# Tuning a nanobody against a dioxygenase ferredoxin subunit

The target was the 3-phenylpropionate dioxygenase ferredoxin subunit from unclassified Methanomassiliicoccales.

Target sequence: MKVLVGKDADIKEGRLKGVVVDGRKFVVGRYLGQLFAMDGKCSHAGFDLIYGTVRDGTVICPAHGAAFDINDGRKVAHAGAKDLRVYIVSVEGDDVYMEI

Starting nanobody: QVQLQESGGGLVQAGGSLRLSCAASGRTSGIKFMGWYRQAPGKERELVATINDDLRAYYADSVRGRFTIARDNAKNTVYLQMNSLNPEDTAVYYCNAIEVDLPEGTSENYWGQGTQVTVSS

Backbone model:
């Protein structure tokens, strides 16, 4: 299912944008110019990743420091967390879409 | 739009204590989280502690019970009291602030320049 995220220009380097589809939360961001999308809740304690940081190719949850690779969603920090799903992001004109 | 200034780093013997401070200036009204991250040589930057605007604190497992984070919302300042320091705590400590713009559903992260903490054995 293809979902409109927002404008490409509004997703600036290092920012996270939250998206909700049928009650599920997602985050979309940009790192080193590349868009990424992943599950929007930390797998450790369910904390909203909109409050996370984008650093060194990961999204870091501010609760307990769980970190997730932006390319494949693999947990790179915190033993209590599990991998997150990542989603394909595409740009059409000025708009960003996420495939879920 | 937000500037962060750390202070309080230095050299301390193992078992000792340090207190870090970080003051935020500029457009500070949207800051939801403030906190501390650290980066040791050759390692990735990792979370140490964070605290939200309701003063709820969160800690990495490695520092829980030894470090205490506090936040003064009126001064837009966050503090990290570091007790029972050991050489593995040696790192550059970075202040972080997370601004969230709820109408747009976006966030932005701000970082300080870092302050060195060195714990000698």
């Amino acid at each position: 299912m293809k979902v409109l995220v927002g404008k490409d220009a509004d997703i600036k380097e290092g920012r996270l944008k939250g998206v909700v589809v049928d009650g599920r939360k997602f985050v979309v961001g940009r790192y080193l110019g590349q868009l990424f999308a992943m599950d929007g809740k930390c797998s450790h304690a369910g904390f909203d990743l909109i409050y996370g940081t984008v650093r060194d190719g990961t999204v870091i949850c501010p609760a307990h420091g769980a970190a997730f690779d932006i390319n494949d969603g693999r947990k790179v920090a915190h033993a209590g967390a599990k991998d997150l799903r990542v989603y394909i992001v595409s740009v059409e004109g000025d708009d960003v879409y996420m495939e879920i | 739009q937000v500037q962060l200034q750390e202070s309080g780093g230095g050299l301390v013997q193992a078992g000792g204590s340090l207190r870090l401070s970080c003051a935020a200036s500029g457009r500070t009204s949207g800051i939801k989280f403030m906190g501390w991250y650290r980066q040791a040589p050759g390692k990735e930057r990792e979370l140490v502690a964070t605290i939200n605007d309701d003063l709820r604190a969160y800690y990495a497992d490695s520092v829980r019970g030894r470090f205490t984070i506090a936040r003064d919302n009126a001064k837009n300042t966050v503090y990290l009291q570091m007790n029972s320091l050991n050489p593995e705590d040696t790192a550059v400590y970075y202040c972080n602030a997370i601004e969230v713009d709820l109408p747009e559903g976006t966030s932005e992260n701000y970082w300080g320049q870092g302050t060195q903490v060195t714990v000698s054995s």

All structures and binding effects here are model predictions, and experiments might show something different.

## CDR3 and the surface around target Tyr51

The first mutant, Ile98Val with Asn109Gln in CDR3 (numbered sequentially along the chain), was predicted to help binding. Val98 kept isoleucine's contact with target Tyr51 but no longer reached Thr53. Gln109 still lay against target Thr53, while its hydrogen bond moved from the backbone of Gly52 to that of Val54, perhaps because glutamine reaches farther. Neither substitution could be credited alone, and the pair became the baseline.

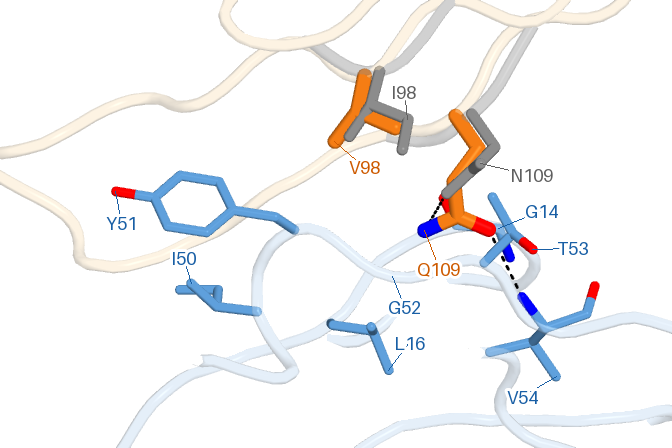
Ile98Val and Asn109Gln near target Tyr51, Gly52, Thr53 and Val54, with old side chains gray, new ones orange and target residues blue. Each close-up shows one of several predicted models, with close polar atoms joined by dashes; some don't hold up in repeat predictions, and the text doesn't count them.

With Tyr58Phe, Ser107Asp and Gln109Glu, affinity was expected to fall sharply. The mutant could not be placed reliably on the target, leaving its contacts unknown. In the baseline, binder Ser107 sat against target Ile50 and hydrogen-bonded to its backbone, as binder Gln109 did to the backbone of Val54. Charged carboxylates cannot donate hydrogen bonds, so they may have suited these sites poorly.

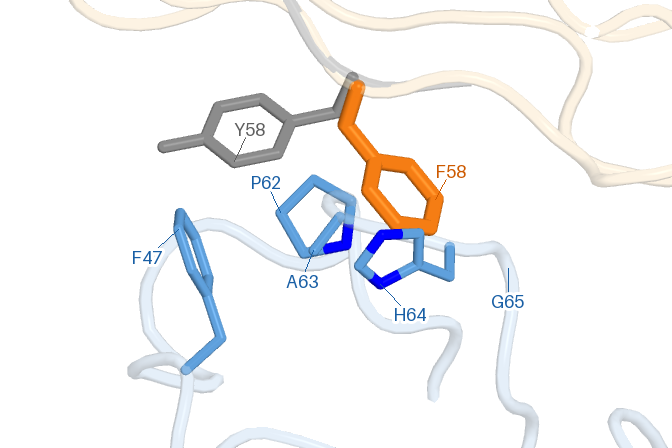
Tyr58Phe laid onto the baseline pose, beside target Phe47, Pro62 and Ala63.

## Between target Pro62 and Thr53

Predicted binding after Phe33Met in CDR1 and Thr50Asn in CDR2 remained comparable. Met33 kept the contacts with target Phe47 and Pro62 but lost Tyr51. Asn50 preserved the hydrogen bond to the backbone of target Pro62 without threonine's packing, and binder Leu47 picked up target His64. The new side chains seemed adequate stand-ins, but the baseline stayed as it was.

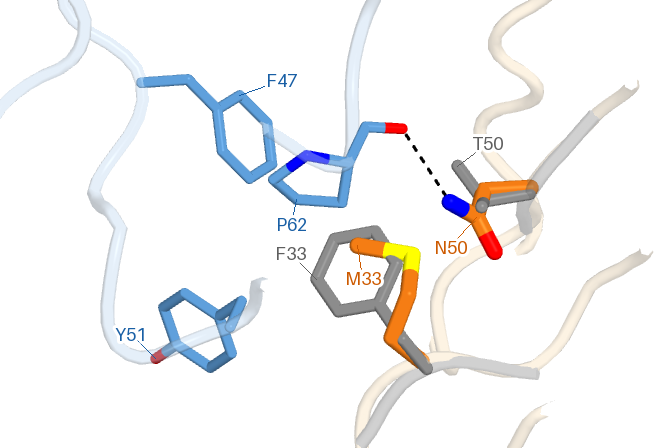
Phe33Met and Thr50Asn with target Phe47, Tyr51 and Pro62.

In this binder, Asn96Arg with Gln109Leu greatly reduced modelled binding, and no dependable complex emerged. Binder Asn96 had only grazed target Thr53, and a long, charged arginine may not have fitted there. Leucine also lacked the amide through which Gln109 had bonded to target Val54. Either could explain the loss.

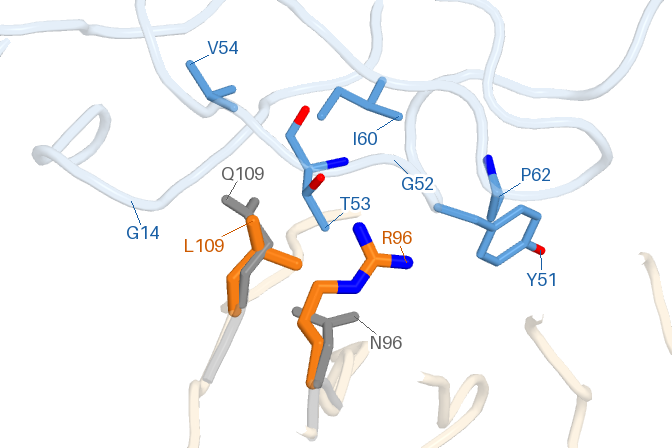
Asn96Arg and Gln109Leu laid onto the baseline pose, near target Thr53, Val54 and Ile60.

## CDR3 along the target's Gly18 strand

For the mutant combining Phe33Ile, Gly105Tyr and Gln109Asn, the interface was predicted to bind far better. Binder Gly105 had offered only a backbone hydrogen bond to target Gly18. Tyrosine kept it, laid its ring against target Gly18, Val19, Val20 and Ile50, and hydrogen-bonded to Asp48. An aromatic ring with a polar tip is a natural match for a hydrophobic patch bordered by an acid.

Ile33 touched the same residues as phenylalanine had. Asn109 traded the bond to target Val54 for bonds to Gly14, Gly52 and Thr53, while binder Tyr37 and Arg45 gained contacts with target Thr53 and Asp56, respectively. The tyrosine was a plausible contributor, though not isolated, and all three substitutions entered the baseline.

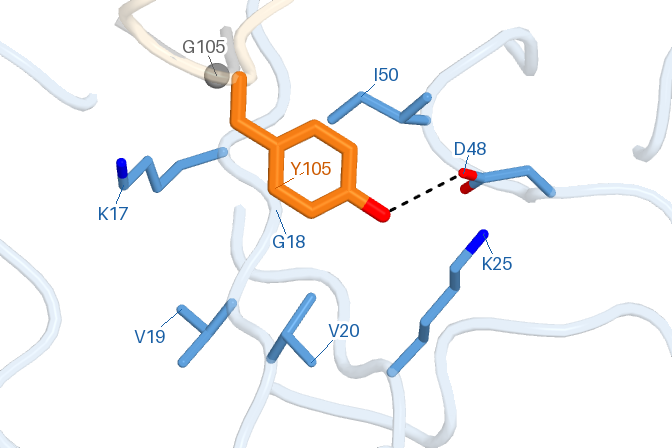
Gly105Tyr among target Gly18, Val19, Val20, Asp48 and Ile50.

The Tyr105Val and Ser107Val pair hurt predicted binding badly, leaving no trustworthy bound structure. Valine at 105 was probably too short to cover the patch beneath the tyrosine. At 107, it removed the hydroxyl that had bonded to the backbone of target Ile50 and added a branch where the binder's main chain paired with target Leu16.

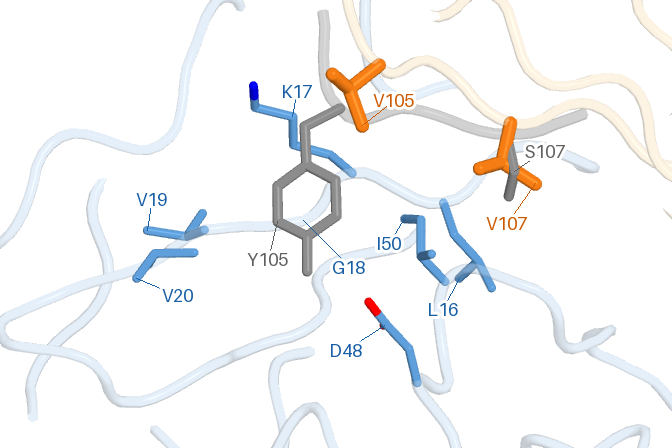
Tyr105Val and Ser107Val laid onto the baseline pose, near target Leu16, Gly18, Val20 and Ile50.

With Tyr58Phe and Glu104Leu, affinity was expected to stay about level, and neither was kept. Phe58 met target Phe47 and Ala63 just as tyrosine had, suggesting that the hydroxyl was dispensable. Binder residue 104 bonded to target Lys17 through its backbone, which leucine could do equally well. Target Thr53 lost its contact with binder Tyr37 and its hydrogen bond to Asn109, at no evident net cost.

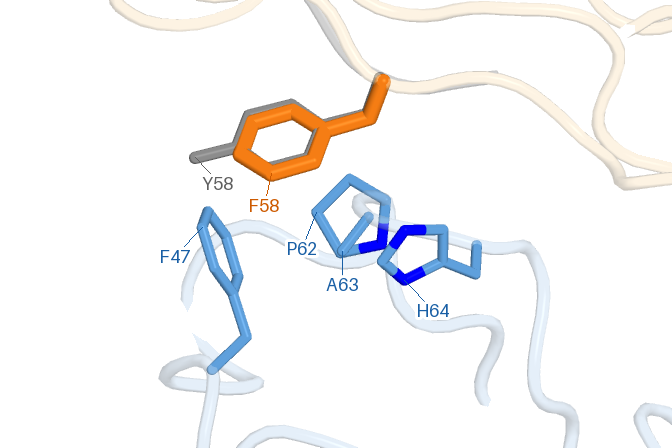
Tyr58Phe beside target Phe47, Pro62, Ala63 and His64.

## Around target Phe47, Ile50 and Tyr51

Computed binding after Val100Gly and Ser107Phe deteriorated severely, and the nanobody's placement became uncertain. Glycine removed the side chain that had rested on target Tyr51. Phenylalanine put a large ring where serine had tucked against target Ile50, so crowding was a plausible cause too.

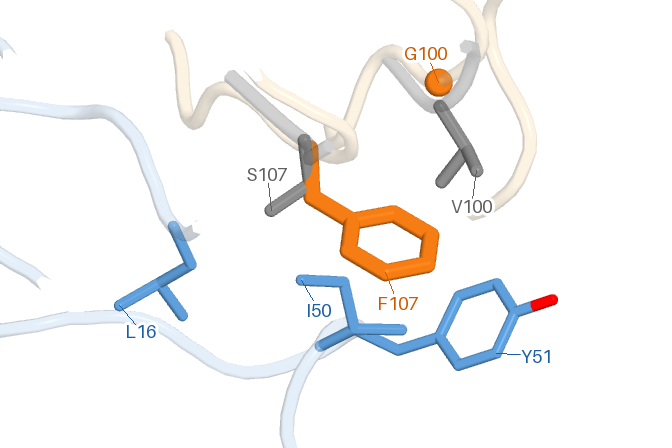
Val100Gly and Ser107Phe laid onto the baseline pose, with target Leu16, Ile50 and Tyr51.

In this binder, Leu102Arg with Tyr105Leu reduced predicted binding. Arg102 formed a hydrogen bond to target Tyr51, which the old leucine had only brushed. Leu105, however, held on to target Gly18 alone, giving up Val19, Val20, Ile50 and Asp48. Among other shifts, binder Thr106 let go of target Lys17. Losing the ring's broad coverage probably outweighed the gains.

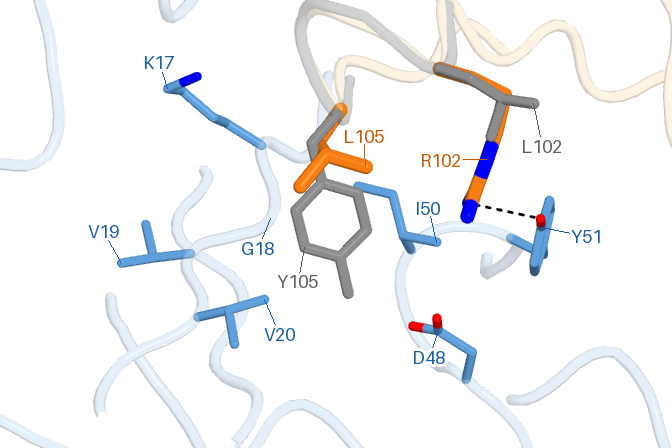
Leu102Arg and Tyr105Leu near target Gly18, Val20, Asp48 and Tyr51.

For the Ile33Val and Tyr58Ala mutant, the modelled interface bound worse. Val33 retained target Tyr51 but fell short of Phe47 and Pro62, while Ala58 retained target Ala63 but also lost Phe47. Both side chains had shrunk away from the same aromatic ring, which suggested that covering it mattered.

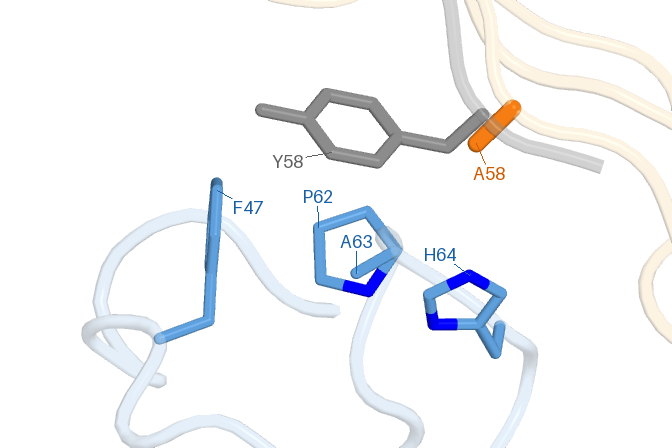
Tyr58Ala beside target Phe47, Pro62 and Ala63.

## CDR3 between target Gly14 and Thr53

The Tyr105Phe and Asn109Gln substitutions together hurt predicted binding. Phe105 preserved the ring's packing but, lacking a hydroxyl, lost the hydrogen bond to target Asp48. Gln109 exchanged bonds to target Gly52 and Thr53 for bonds to the backbones of Gly14 and Val54. Since glutamine had been part of an earlier improvement, the missing hydroxyl was the likelier cause.

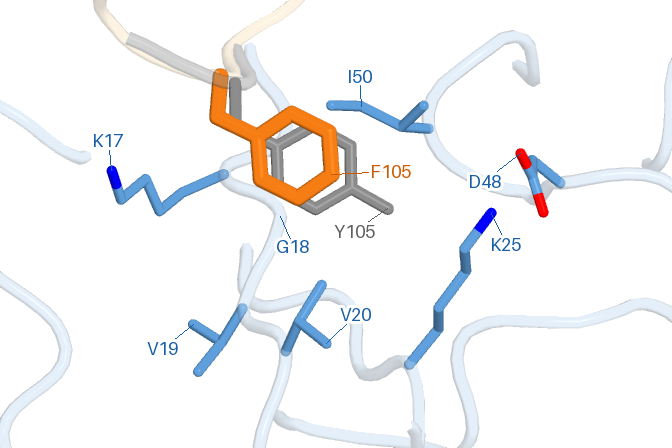
Tyr105Phe among target Gly18, Val19, Val20, Asp48 and Ile50.

With Val98Phe and Ser107Thr, affinity was expected to drop steeply, and no convincing binding geometry was found. Threonine kept a hydroxyl but added a methyl group near target Ile50, while phenylalanine was much bulkier than the valine beside target Tyr51. Either site may have been overfilled.

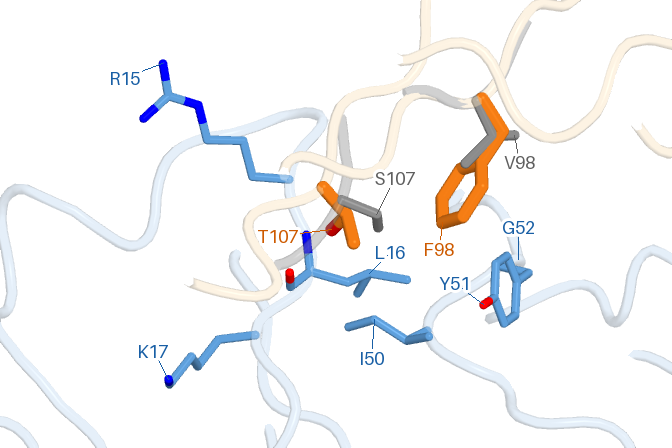
Val98Phe and Ser107Thr laid onto the baseline pose, near target Leu16, Ile50 and Tyr51.

Predicted binding after Tyr59Trp and Asn109Lys deteriorated greatly. Binder residue 59 only skimmed target Ala63 and His64, before and after. Lys109 still bonded to the backbone of target Gly52 but lost the hydrogen bonds to Gly14 and Thr53. A long, charged side chain may have disturbed this end of CDR3, although the contacts did not fully explain so large a drop.

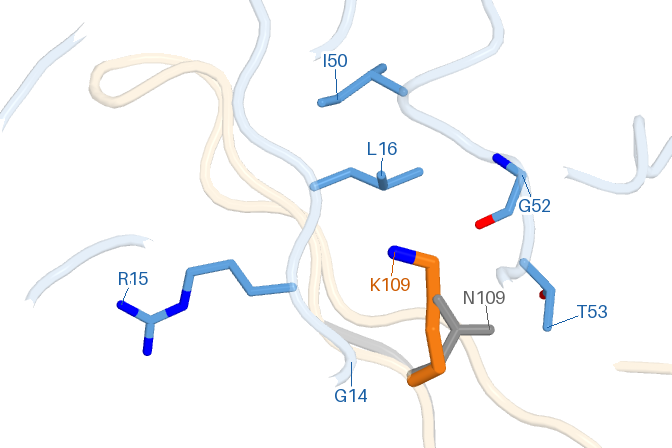
Asn109Lys with target Gly14, Arg15, Gly52 and Thr53.

In this binder, Thr106Trp with Asn109Gln boosted computed binding, and both joined the baseline. Trp106 leaned on target Lys17 as threonine had, but its broad ring could plausibly cover more of the lysine and interact with its charge. Gln109 kept the main-chain bond to target Gly14, nestled against Gly14 and Thr53, and bonded to Val54 in place of Gly52 and Thr53. Their shares of the gain could not be separated.

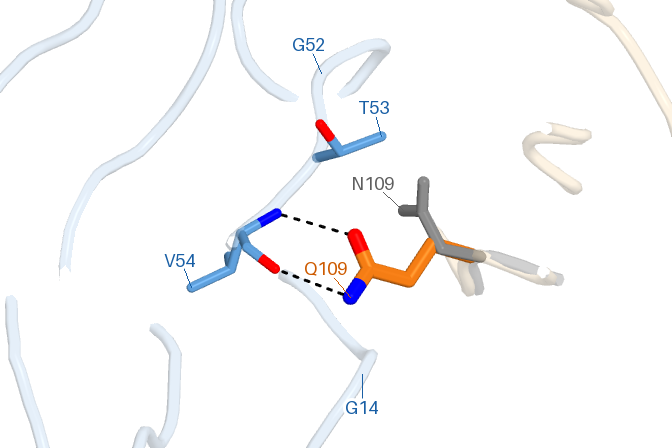
Asn109Gln with target Gly14, Gly52, Thr53 and Val54.

## CDR2 and the target's Pro62 loop

The Thr50Ile and Tyr59Thr pair was predicted to hurt binding severely. Isoleucine still touched target Pro62 but could not make threonine's hydrogen bond to its backbone, and Thr59 made no lasting contact. Nearby, binder Leu47 lost target Pro62 and Gly65, and binder Tyr58 shifted from target Phe47 toward His64 and Gly65. Asparagine at binder position 50 had kept the bond and been tolerated, so that bond may have helped align this side of the interface.

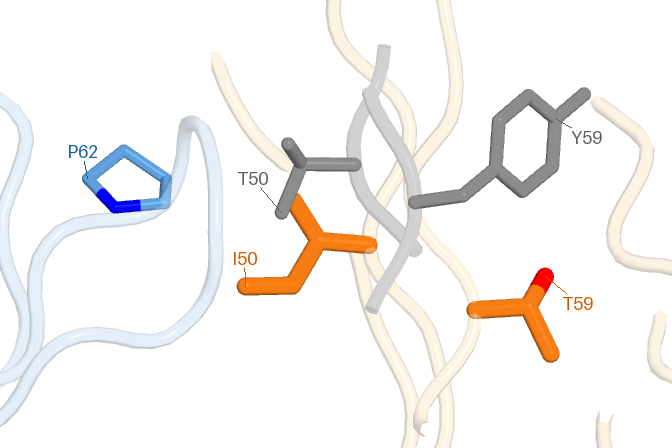
Thr50Ile and Tyr59Thr near target Pro62.

## The binder loops facing target Tyr51

With Val98Tyr, Leu102Phe and Tyr105Phe, affinity was expected to decrease sharply, and the complex could not be modelled with confidence. New rings at 98 and 102 may have crowded target Tyr51, while Phe105 again lacked the hydroxyl for target Asp48.

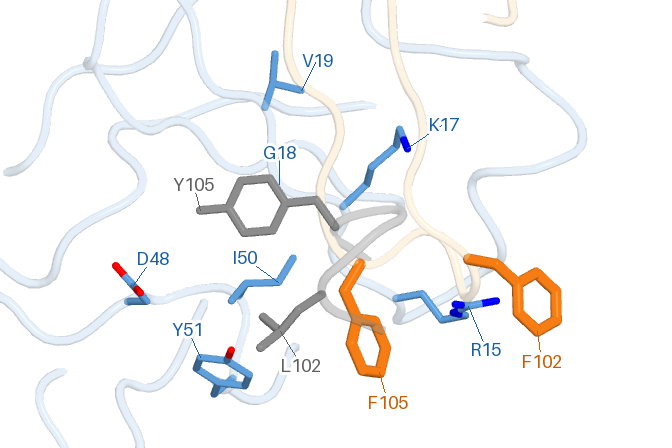
Leu102Phe and Tyr105Phe laid onto the baseline pose, near target Gly18, Asp48, Ile50 and Tyr51.

Modelled binding after Ile33Leu, Val100Asp and Glu104Gly deteriorated. Leu33 kept target Pro62 but lost Phe47 and Tyr51, hinting that shape mattered as well as size. Asp100 stayed against target Tyr51 and added a hydrogen bond, though partly burying a charge can be costly. Gly104 kept the backbone bond to target Lys17. Other contacts came and went, including the loss of binder Gln109's bond to target Val54, so the cause remained unclear.

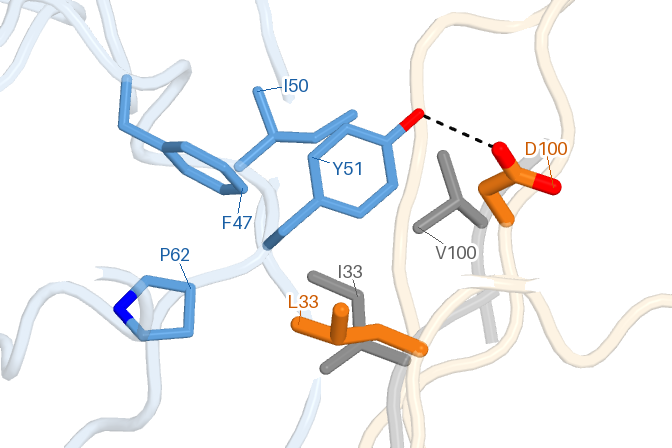
Ile33Leu and Val100Asp with target Phe47, Tyr51 and Pro62.

## The whole interface

The best design carried Phe33Ile, Ile98Val, Gly105Tyr, Thr106Trp and Asn109Gln, and was predicted to bind far better than the starting nanobody.

Final sequence: QVQLQESGGGLVQAGGSLRLSCAASGRTSGIKIMGWYRQAPGKERELVATINDDLRAYYADSVRGRFTIARDNAKNTVYLQMNSLNPEDTAVYYCNAVEVDLPEYWSEQYWGQGTQVTVSS

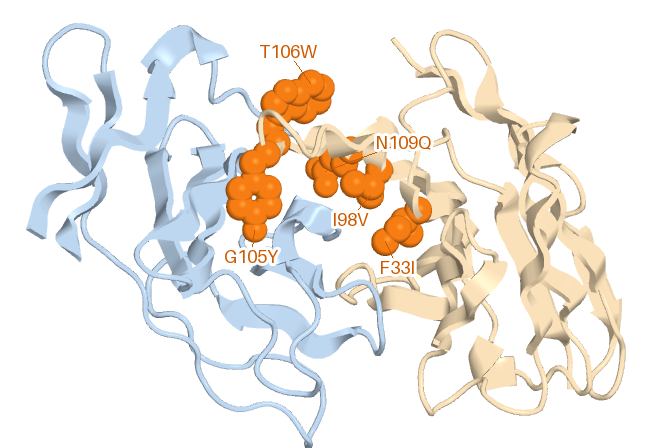
The final complex, with the target pale blue, the binder pale orange and side chains that differ from the start as orange spheres.

Every mutant combined substitutions, so preferences at single positions remain inferences. The predictions favored a CDR3 whose backbone paired with target Gly14, Leu16 and Gly18. Along it, they favored tyrosine at 105 to cover the hydrophobic patch and reach target Asp48, tryptophan at 106 against target Lys17, a small serine at 107 and a neutral amide at 109. The side chain at 104 seemed less important. The salt bridge from binder Glu108 to target Arg15 was present at both start and finish but went untested.

Around target Phe47, Tyr51 and Pro62, the predictions favored a binder with isoleucine at 33, compact valines at 98 and 100, an aromatic ring at 58 and a hydrogen-bond donor at 50. They disfavored mutants that replaced Ser107 or Tyr105, put a ring at 98, placed a charge or leucine at 109, uncovered target Phe47 or gave up the hydrogen bond to target Pro62.